# Editing a nanobody against CutA

A tryptophan on a loop of the target meets several residues of the starting nanobody's CDR3, with a tyrosine on the neighbouring strand sharing the contact. The target is the cation tolerance protein CutA from candidate-phyla bacteria, possibly a single domain of it.

Target sequence: MQKQPIWVLVNCNSDEEGEKIGRTVLKKHLGGCFDIFPRKLTEYFWPPKSGKIEKAGGCLLIIETLLDKYKEVTKEAKHFHSDQLPFIGYIQIHGVSNQYLKWLQGELK

Starting nanobody: QVQLVESGGGLVQPGGSLRLSCAASGSLSDFKNVGWYRQAPGKQRELVAHITRWGRTGYADSVKGRFTISRDNAKNTVYLQMNSLKPEDTAVYYCNEVVLGYGGHPDPSFGEDLSWGQGTQVTVSS

Predicted starting complex, target first:
């Protein structure tokens, strides 16, 4: 079965939160790379069913990994995240170079 | 098993300041988020400030700019610095864990199972 590269995305409430999650994922060899991007503006509906729009800040954490690691990455992200209902999801990457995929597979446990 | 104990309440004049302490009996890191609540006579308990395990803070609109929450992990203590106090700040103040729902905002639907301590009385004389 061919390994599926993915980007795992986590909306974090602070850089410290994103750094802890990303470093833990790398330390456990669940991902090959993480990046943190500042979130300039985020608005969303909260509390549930209120029609109210709230603002948030922090960072977007992106982890480069394979699909078969997604559940373990999510477990680590939820453990360290300050929210009870954080956004954690993934995007499938349809294609990468063979050399990149070989590197990524070699770094994961 | 880890308990949070409030202290530092008292009587203060309007415009005055007071600092509350919330001491953990064990490791403060056992809580994802900690905050200060208050309850005035005949009113529902309300969250006034919270701080995450990573230091991110949030405040109720009624106290923004006047109250500052902080934490000292080495002392296992969370503080609430209250400045420019008003008579409507009179209440029993409690510290407890805080459940954040999404985007770092409190979600009261996740916090209904909390156990409350004795609190500390803050009285702002008119």
């Amino acid at each position: 079965m061919q390994k599926q590269p993915i980007w795992v995305l986590v909306n974090c409430n602070s850089d410290e939160e994103g750094e802890k999650i990303g470093r833990t994922v790398l330390k456990k060899h669940l991902g090959g790379c993480f990046d943190i991007f500042p979130r300039k503006l985020t608005e969303y509906f909260w509390p549930p069913k209120s029609g109210k729009i709230e603002k948030a800040g922090g960072c977007l954490l992106i982890i480069e990994t394979l699909l078969d690691k997604y559940k373990e990455v999510t477990k680590e992200a939820k453990h360290f995240h300050s929210d009870q209902l954080p956004f954690i999801g993934y995007i499938q990457i349809h294609g990468v170079s063979n050399q990149y995929l070989k590197w990524l597979q070699g770094e994961l446990k | 098993q880890v308990q949070l104990v409030e202290s530092g309440g008292g009587l203060v004049q309007p415009g005055g300041s007071l600092r509350l302490s919330c001491a953990a009996s064990g490791s403060l890191s056992d809580f994802k988020n900690v905050g200060w609540y208050r309850q005035a006579p005949g009113k529902q308990r309300e969250l006034v400030a919270h701080i995450t395990r990573w230091g991110r803070t949030g405040y109720a609109d009624s106290v923004k700019g006047r109250f500052t929450i902080s934490r000292d992990n080495a002392k296992n203590t969370v503080y609430l610095q209250m400045n420019s106090l008003k008579p409507e700040d009179t209440a029993v103040y409690y510290c407890n864990e805080v459940v954040l729902g999404y985007g770092g905002h409190p979600d009261p639907s996740f916090g209904e199972d909390l156990s409350w301590g004795q609190g500390t009385q803050v009285t702002v004389s008119s």

Every structure and binding verdict here comes from computation, not experiment. Numbering is sequential along each chain, not an antibody scheme. Edits are always in the nanobody, and each mutant is made from and compared with the best design so far, the baseline.

## Leu100Lys + Gly104Trp + Pro106Ile

In CDR3, Leu100 packs on target Ser82 and pairs backbones with Gln84. The Gly104 backbone hydrogen-bonds to target Asn13 and Asp83, and that of Pro106 to Trp46. How do larger side chains fare?

Result: Predicted affinity falls sharply. No reliable pose emerges, so no edit can be singled out.

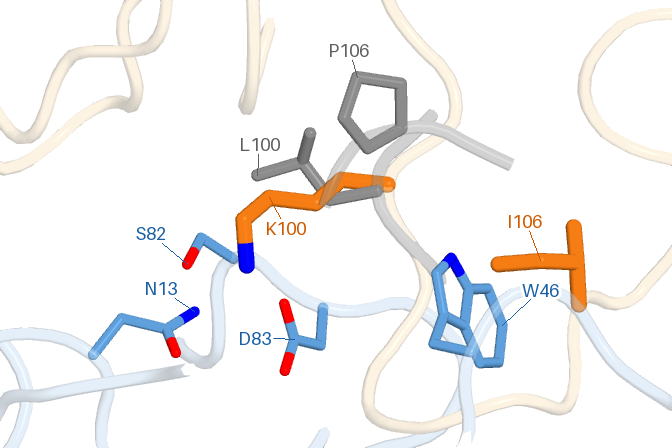
Leu100Lys and Pro106Ile laid onto the baseline pose near target Asn13, Trp46, Ser82 and Asp83, with old side chains gray, new ones orange and target residues blue. In every panel, a dashed line is a polar contact in that particular model; a bond that most other predictions lack is treated as absent in the text.

## Leu100Asp + Tyr102Arg + Gly104Ala

Alongside the Leu100 and Gly104 contacts, Tyr102 packs on target Tyr44, Trp46, Pro86 and Phe87, its backbone bonding to Tyr44. What do two charges and a methyl group do?

Result: This is a far poorer predicted binder, with no dependable pose. Charges may suit these packing positions badly.

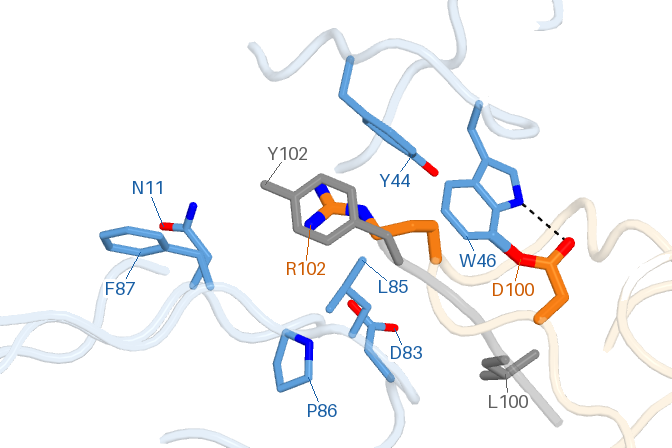
Tyr102Arg and Leu100Asp near target Tyr44, Trp46, Asp83 and Phe87.

## Gly103Gln + Gly104Tyr

Both glycines bond through their backbones to target Asp83, and Gly104 also to Asn13. What if both gain side chains?

Result: The predicted effect is strongly negative. Placement is uncertain, though lost backbone freedom may contribute.

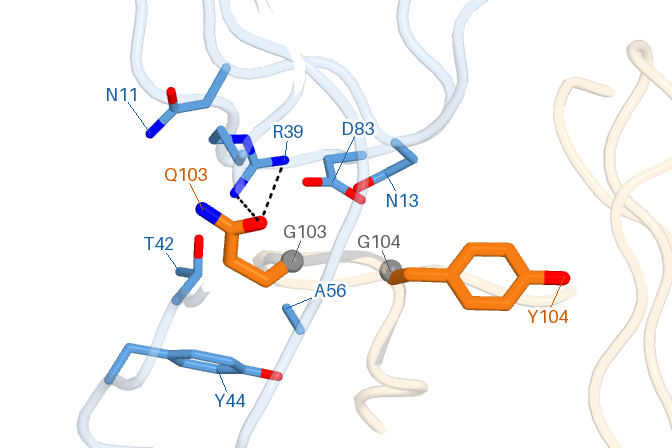
Gly103Gln and Gly104Tyr near target Asn13, Arg39, Tyr44 and Asp83.

## Asn33Gly

In CDR1, Asn33 hydrogen-bonds to the backbone of target Ser82. How much does its side chain matter?

Result: Predicted affinity is far lower, and no convincing pose remains. Glycine cannot supply the amide's bond, which probably helps anchor the nanobody.

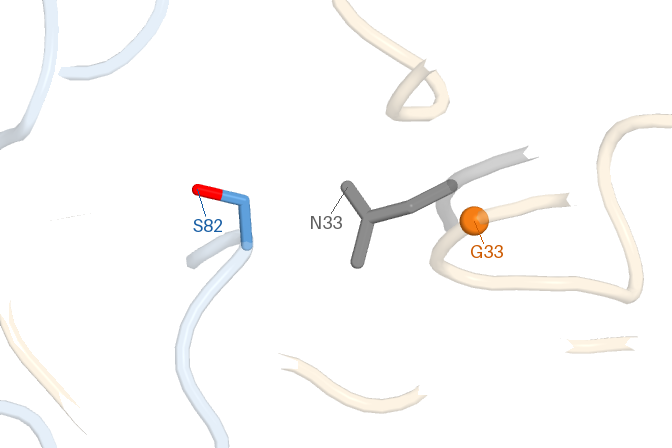
Asn33Gly beside target Ser82.

## His105Lys

His105 packs on target Tyr44, Trp46 and Glu54, and hydrogen-bonds to Tyr44 and the Lys55 backbone. How does a flexible, positive side chain compare?

Result: The mutant is a better predicted binder and becomes the baseline. Lys105 gives up target Tyr44 but keeps the other contacts. Its charge plausibly complements Glu54, although this pose shows no salt bridge.

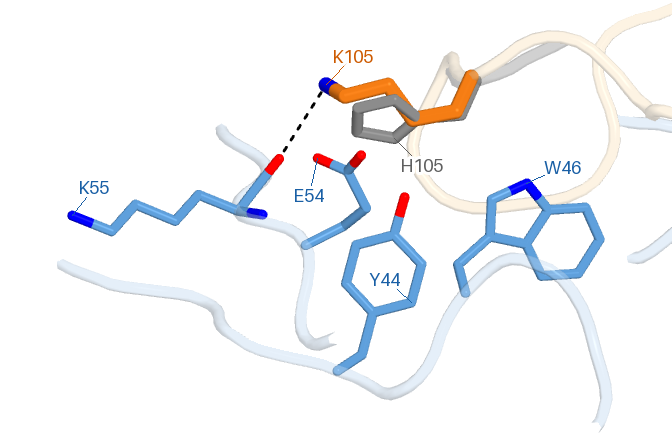
His105Lys among target Tyr44, Trp46, Glu54 and Lys55.

## Thr52Asp + Tyr102Val + Gly103Tyr

Thr52 in CDR2 rests on target Ser82. Tyr102 lies against target Tyr44, Trp46, Pro86 and Phe87, while Gly103 offers only its backbone bond to Asp83. What follows from adding an acid and shifting the ring one position?

Result: Predicted affinity rises, and all three edits join the baseline. Tyr103 keeps the backbone bond, hydrogen-bonds to target Asn11, and packs on Asn11, Arg39, Thr42, Tyr44 and Ala56. Val102 touches target Tyr44, Trp46 and Leu85. Asp52 stays on target Ser82, near the like charge of Glu17.

Elsewhere, Lys105 trades its bond to target Lys55 for a salt bridge with Glu54, Trp54 gains a bond to target Glu17, and Pro106 loses its bond. The surface newly covered by Tyr103 may explain the gain, but no edit is isolated.

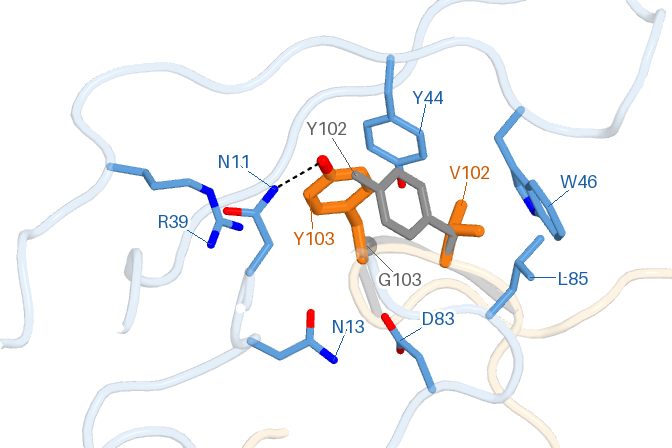
Tyr102Val and Gly103Tyr near target Asn11, Arg39, Tyr44, Trp46 and Leu85.

## Gly101Arg + Tyr103Thr

Gly101 pairs backbones with target Gln84 and Leu85, and Tyr103 covers the patch around Arg39 and Tyr44. What happens when the first grows and the second shrinks?

Result: The pair is predicted to destabilize the complex severely, leaving no trustworthy pose. Threonine probably cannot span the patch, though arginine may also contribute.

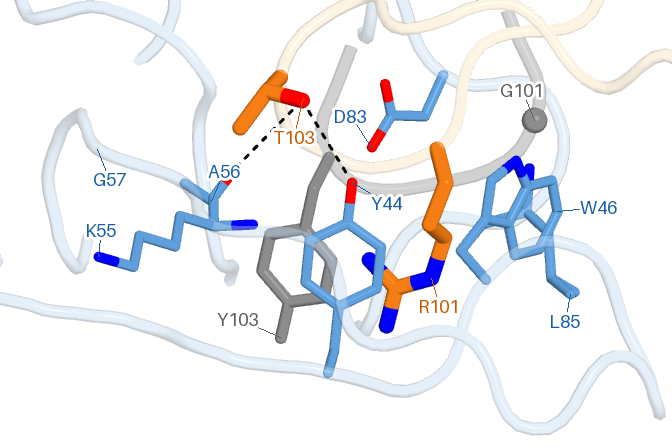
Tyr103Thr and Gly101Arg near target Tyr44, Trp46, Ala56 and Leu85.

## Trp54Arg + Gly101Asp

In CDR2, Trp54 packs on target Glu16, Glu17, Lys20 and Phe80, bonding to Glu17 and the Phe80 backbone. Gly101 makes its backbone pairing. How do charged replacements perform?

Result: Predicted affinity falls steeply, and the pose is unresolved. Despite the nearby glutamates, arginine may be a poor substitute for a flat ring, but the edits are not separated here.

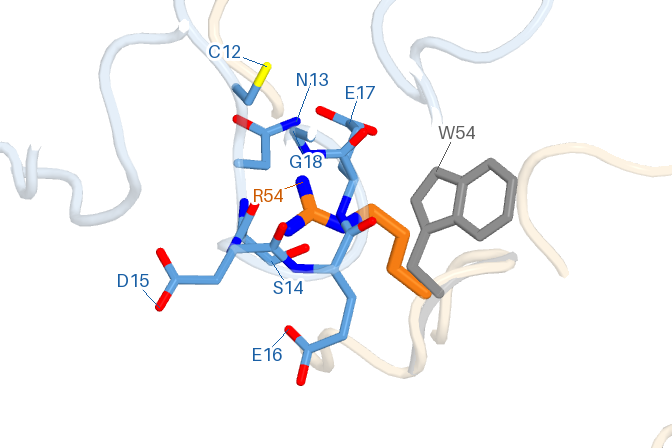
Trp54Arg laid onto the baseline pose near target Asn13, Glu16 and Glu17.

## Gly101Tyr + Gly104Phe + Pro106Phe

The glycines bond to the target's Asp83–Leu85 stretch and Asn13, while Pro106 only grazes Trp46. What do three aromatic rings bring?

Result: The predicted effect is negative. The backbone bonds survive, Tyr101 packs on target Trp46 and Leu85, Phe104 packs on Asn13 and Ser82, and Phe106 hardly makes contact. However, Leu100 leaves target Ser82, Tyr103 leaves Arg39, and Trp54 loses its Glu17 bond. The added bulk seems to displace existing contacts.

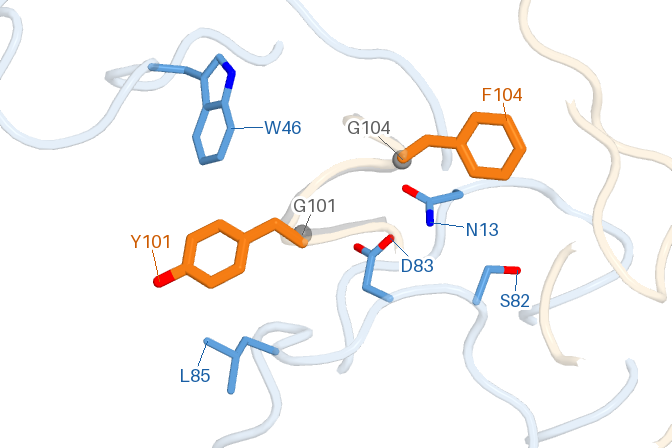
Gly101Tyr and Gly104Phe near target Asn13, Trp46, Ser82 and Leu85.

## Pro106Ile

Pro106 only brushes target Trp46. What does isoleucine do there on its own?

Result: Predicted affinity is lower, even though Ile106 makes a backbone hydrogen bond to target Trp46. The contacts do not explain this; proline may help shape the loop.

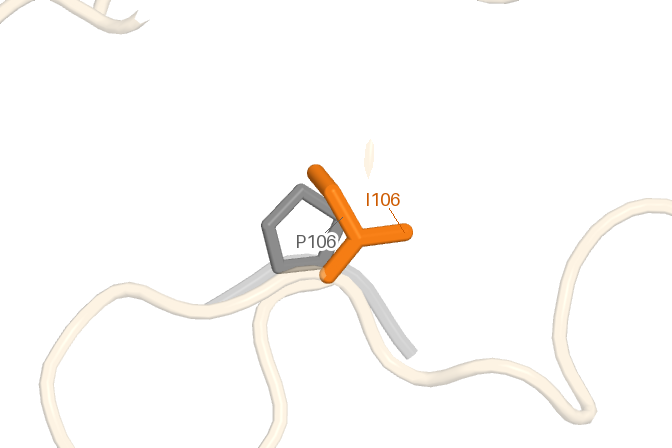
Pro106Ile, with no target residue close enough to be drawn.

## Gly104Leu + Lys105Met

Gly104 bonds to target Asn13 and Asp83, while Lys105 lies on Trp46 and salt-bridges to Glu54. How do hydrophobic replacements compare?

Result: The mutant is a poorer predicted binder. Met105 packs on target Tyr44, Trp46 and Glu54 but cannot form the salt bridge. Leu104 keeps the Asp83 bond and only packs on Asn13. Packing seems not to repay the lost polar contacts, though neighbouring contacts also shift.

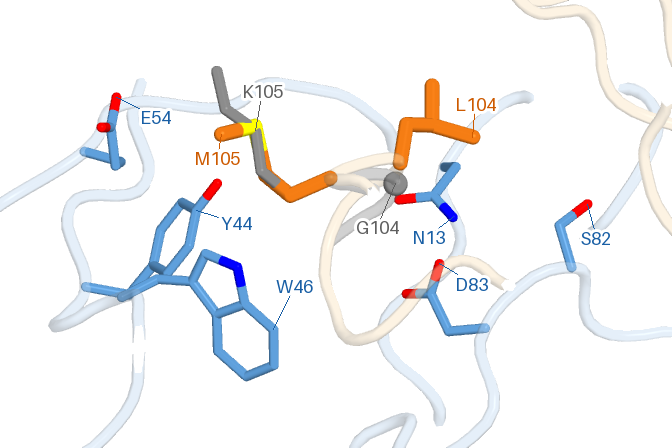
Lys105Met and Gly104Leu near target Asn13, Trp46, Glu54 and Asp83.

## Tyr103Glu

Tyr103 bonds to target Asn11 and packs on it, Arg39, Thr42, Tyr44 and Ala56. How does an acid fare beside that arginine?

Result: Predicted affinity is much lower. Glu103 forms a salt bridge with target Arg39 and retains Tyr44, Ala56 and the Asp83 backbone bond, but loses Asn11 and Thr42. This single edit suggests that the ring's coverage and hydroxyl outweigh a charge pair.

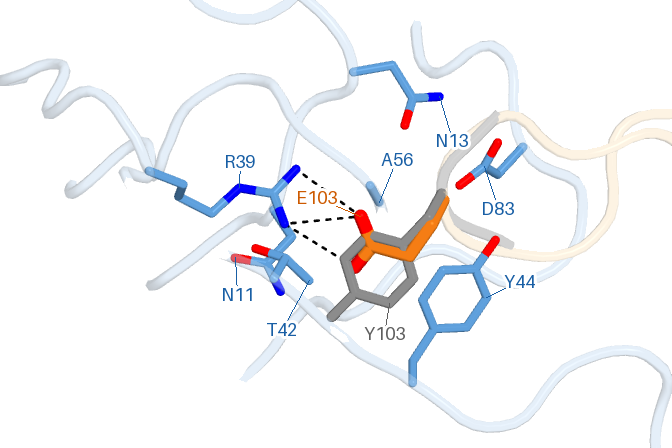
Tyr103Glu among target Asn11, Arg39, Thr42, Tyr44 and Ala56.

## Gly101Asp

Gly101 meets target Gln84 and Leu85 backbone to backbone. What does aspartate do without an accompanying edit?

Result: Predicted affinity falls. Asp101 keeps both bonds and packs on target Trp46. Since mutants with arginine or tyrosine here also score lower, the loop may favor glycine's flexibility. The milder loss suggests that Trp54Arg contributes to the earlier pair's steep drop.

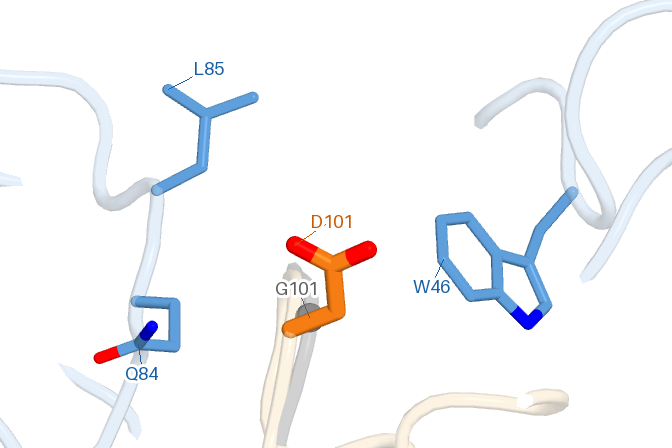
Gly101Asp near target Trp46, Gln84 and Leu85.

## Asn33Tyr + Arg53Lys

Asn33 bonds to the target Ser82 backbone, and Arg53 in CDR2 skims His79 and Phe80. What comes of a ring at one position and a conservative swap at the other?

Result: The predicted effect is strongly negative, with no credible pose. Given Asn33Gly, losing the asparagine is the likelier cause.

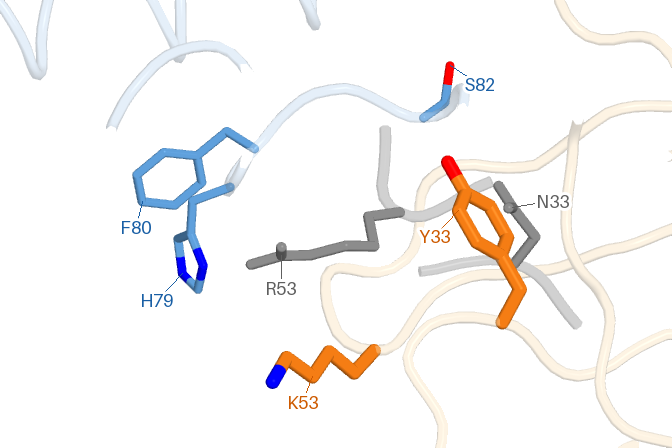
Asn33Tyr and Arg53Lys near target His79, Phe80 and Ser82.

## Trp54Tyr + Arg56Lys

Trp54 lies on target Glu16, Glu17, Lys20 and Phe80, and Arg56 packs on Asn13. What do smaller residues of similar chemistry do?

Result: The edits are predicted to stabilize the complex, and both enter the baseline. Tyr54 keeps its packing on the target's Glu16, Glu17 and Lys20 and its bond to the Phe80 backbone, but loses the Glu17 bond and Phe80 packing. Lys56 hydrogen-bonds to the target Asn13 backbone. That bond may help, though the credit cannot be divided.

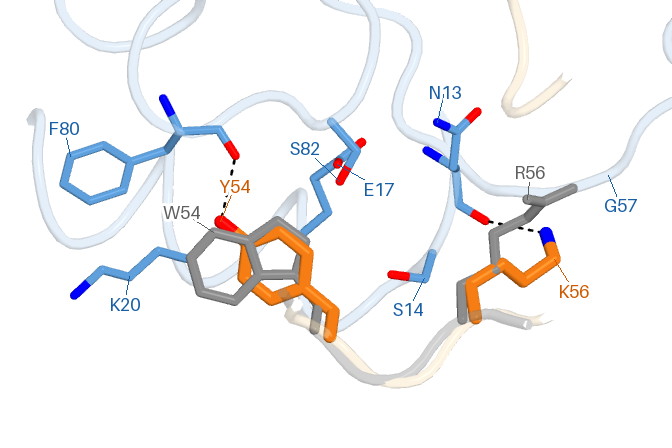
Trp54Tyr and Arg56Lys near target Asn13, Glu17, Lys20 and Phe80.

## Tyr54Asn + Val102Tyr

Tyr54 rests on the target's Glu16–Lys20 helix and bonds to Phe80. Val102 touches target Tyr44, Trp46 and Leu85. What if one ring goes and another returns?

Result: This is a much poorer predicted binder. Asn54 loses target Lys20 and the Phe80 bond, while Tyr102 adds Pro86 and a backbone bond to Tyr44. Losing the ring at 54 is a plausible cause, though adjacent tyrosines at 102 and 103 may also fit badly.

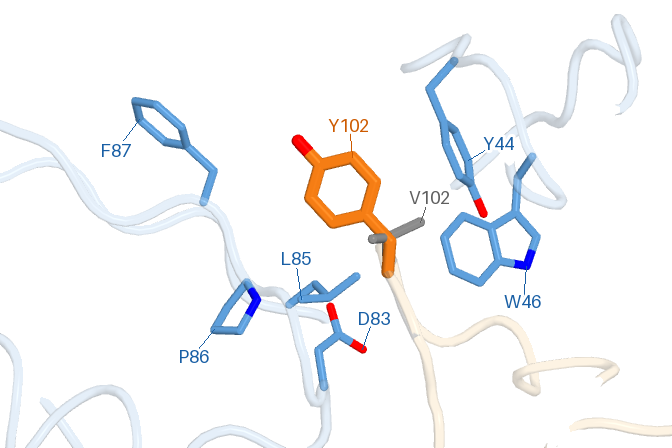
Val102Tyr near target Tyr44, Trp46, Leu85 and Pro86.

## Arg53Met + Val102Asn

Arg53 makes only glancing contact with target His79, Phe80 and Ser82, and Val102 packs on Tyr44, Trp46 and Leu85. What if the first turns nonpolar and the second polar?

Result: Predicted affinity is about unchanged, so the baseline stays. Met53 packs on target Phe80, and Asn102 trades Leu85 for a backbone bond to Tyr44. Lys105 swaps its salt bridge for a bond to the target Lys55 backbone. Gains and losses may cancel.

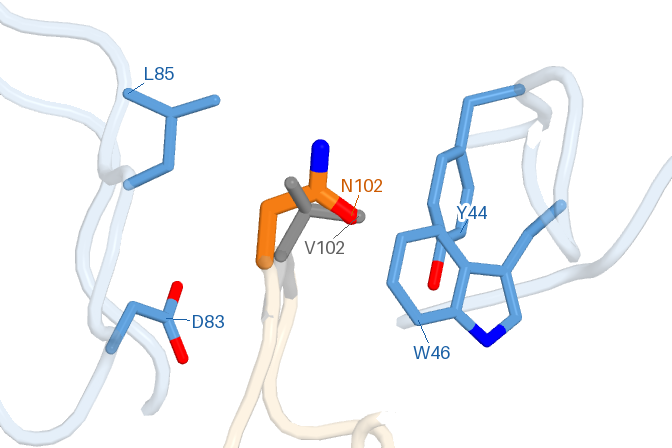
Val102Asn near target Tyr44, Trp46, Asp83 and Leu85.

## What CutA wants from a binder

The best design carries Thr52Asp + Trp54Tyr + Arg56Lys + Tyr102Val + Gly103Tyr + His105Lys. Its predicted affinity is far higher than the starting nanobody's, and its modelled interface is moderately confident.

Final sequence: QVQLVESGGGLVQPGGSLRLSCAASGSLSDFKNVGWYRQAPGKQRELVAHIDRYGKTGYADSVKGRFTISRDNAKNTVYLQMNSLKPEDTAVYYCNEVVLGVYGKPDPSFGEDLSWGQGTQVTVSS

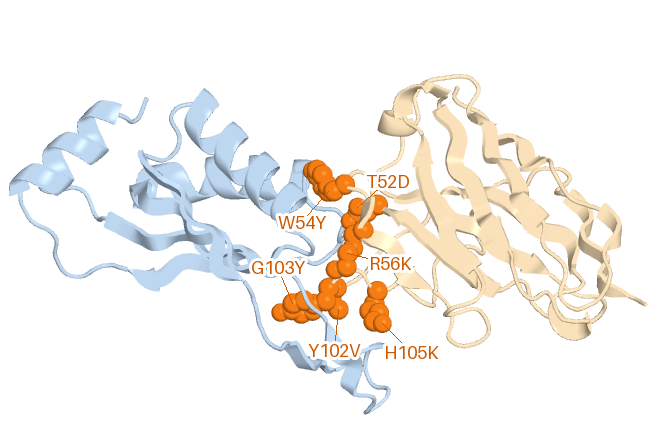
The final complex, with the target pale blue, the nanobody pale orange and the side chains that differ from the start as orange spheres.

In CDR3, the predictions favor tyrosine at 103 to cover the patch around target Asn11, Arg39 and Tyr44, and lysine at 105 beside target Trp46 and Glu54. A compact, uncharged residue seems sufficient at 102. Leu100, Gly101 and Gly104 hold the target's Ser82–Leu85 loop, largely through backbone bonds, and proline is preferred at 106.

In the other loops, the predictions favor Asn33 against the target Ser82 backbone, an aromatic ring at 54 on the Glu16–Lys20 helix and, as part of a paired edit, lysine at 56 near Asn13. Lys32, never varied, bonds to the target backbone around Lys78, and Asp52 has no demonstrated benefit of its own.

The predictions argue against replacing Asn33, adding side chains at 101 or 104, and giving up the ring at 54 or 103, even for a salt bridge.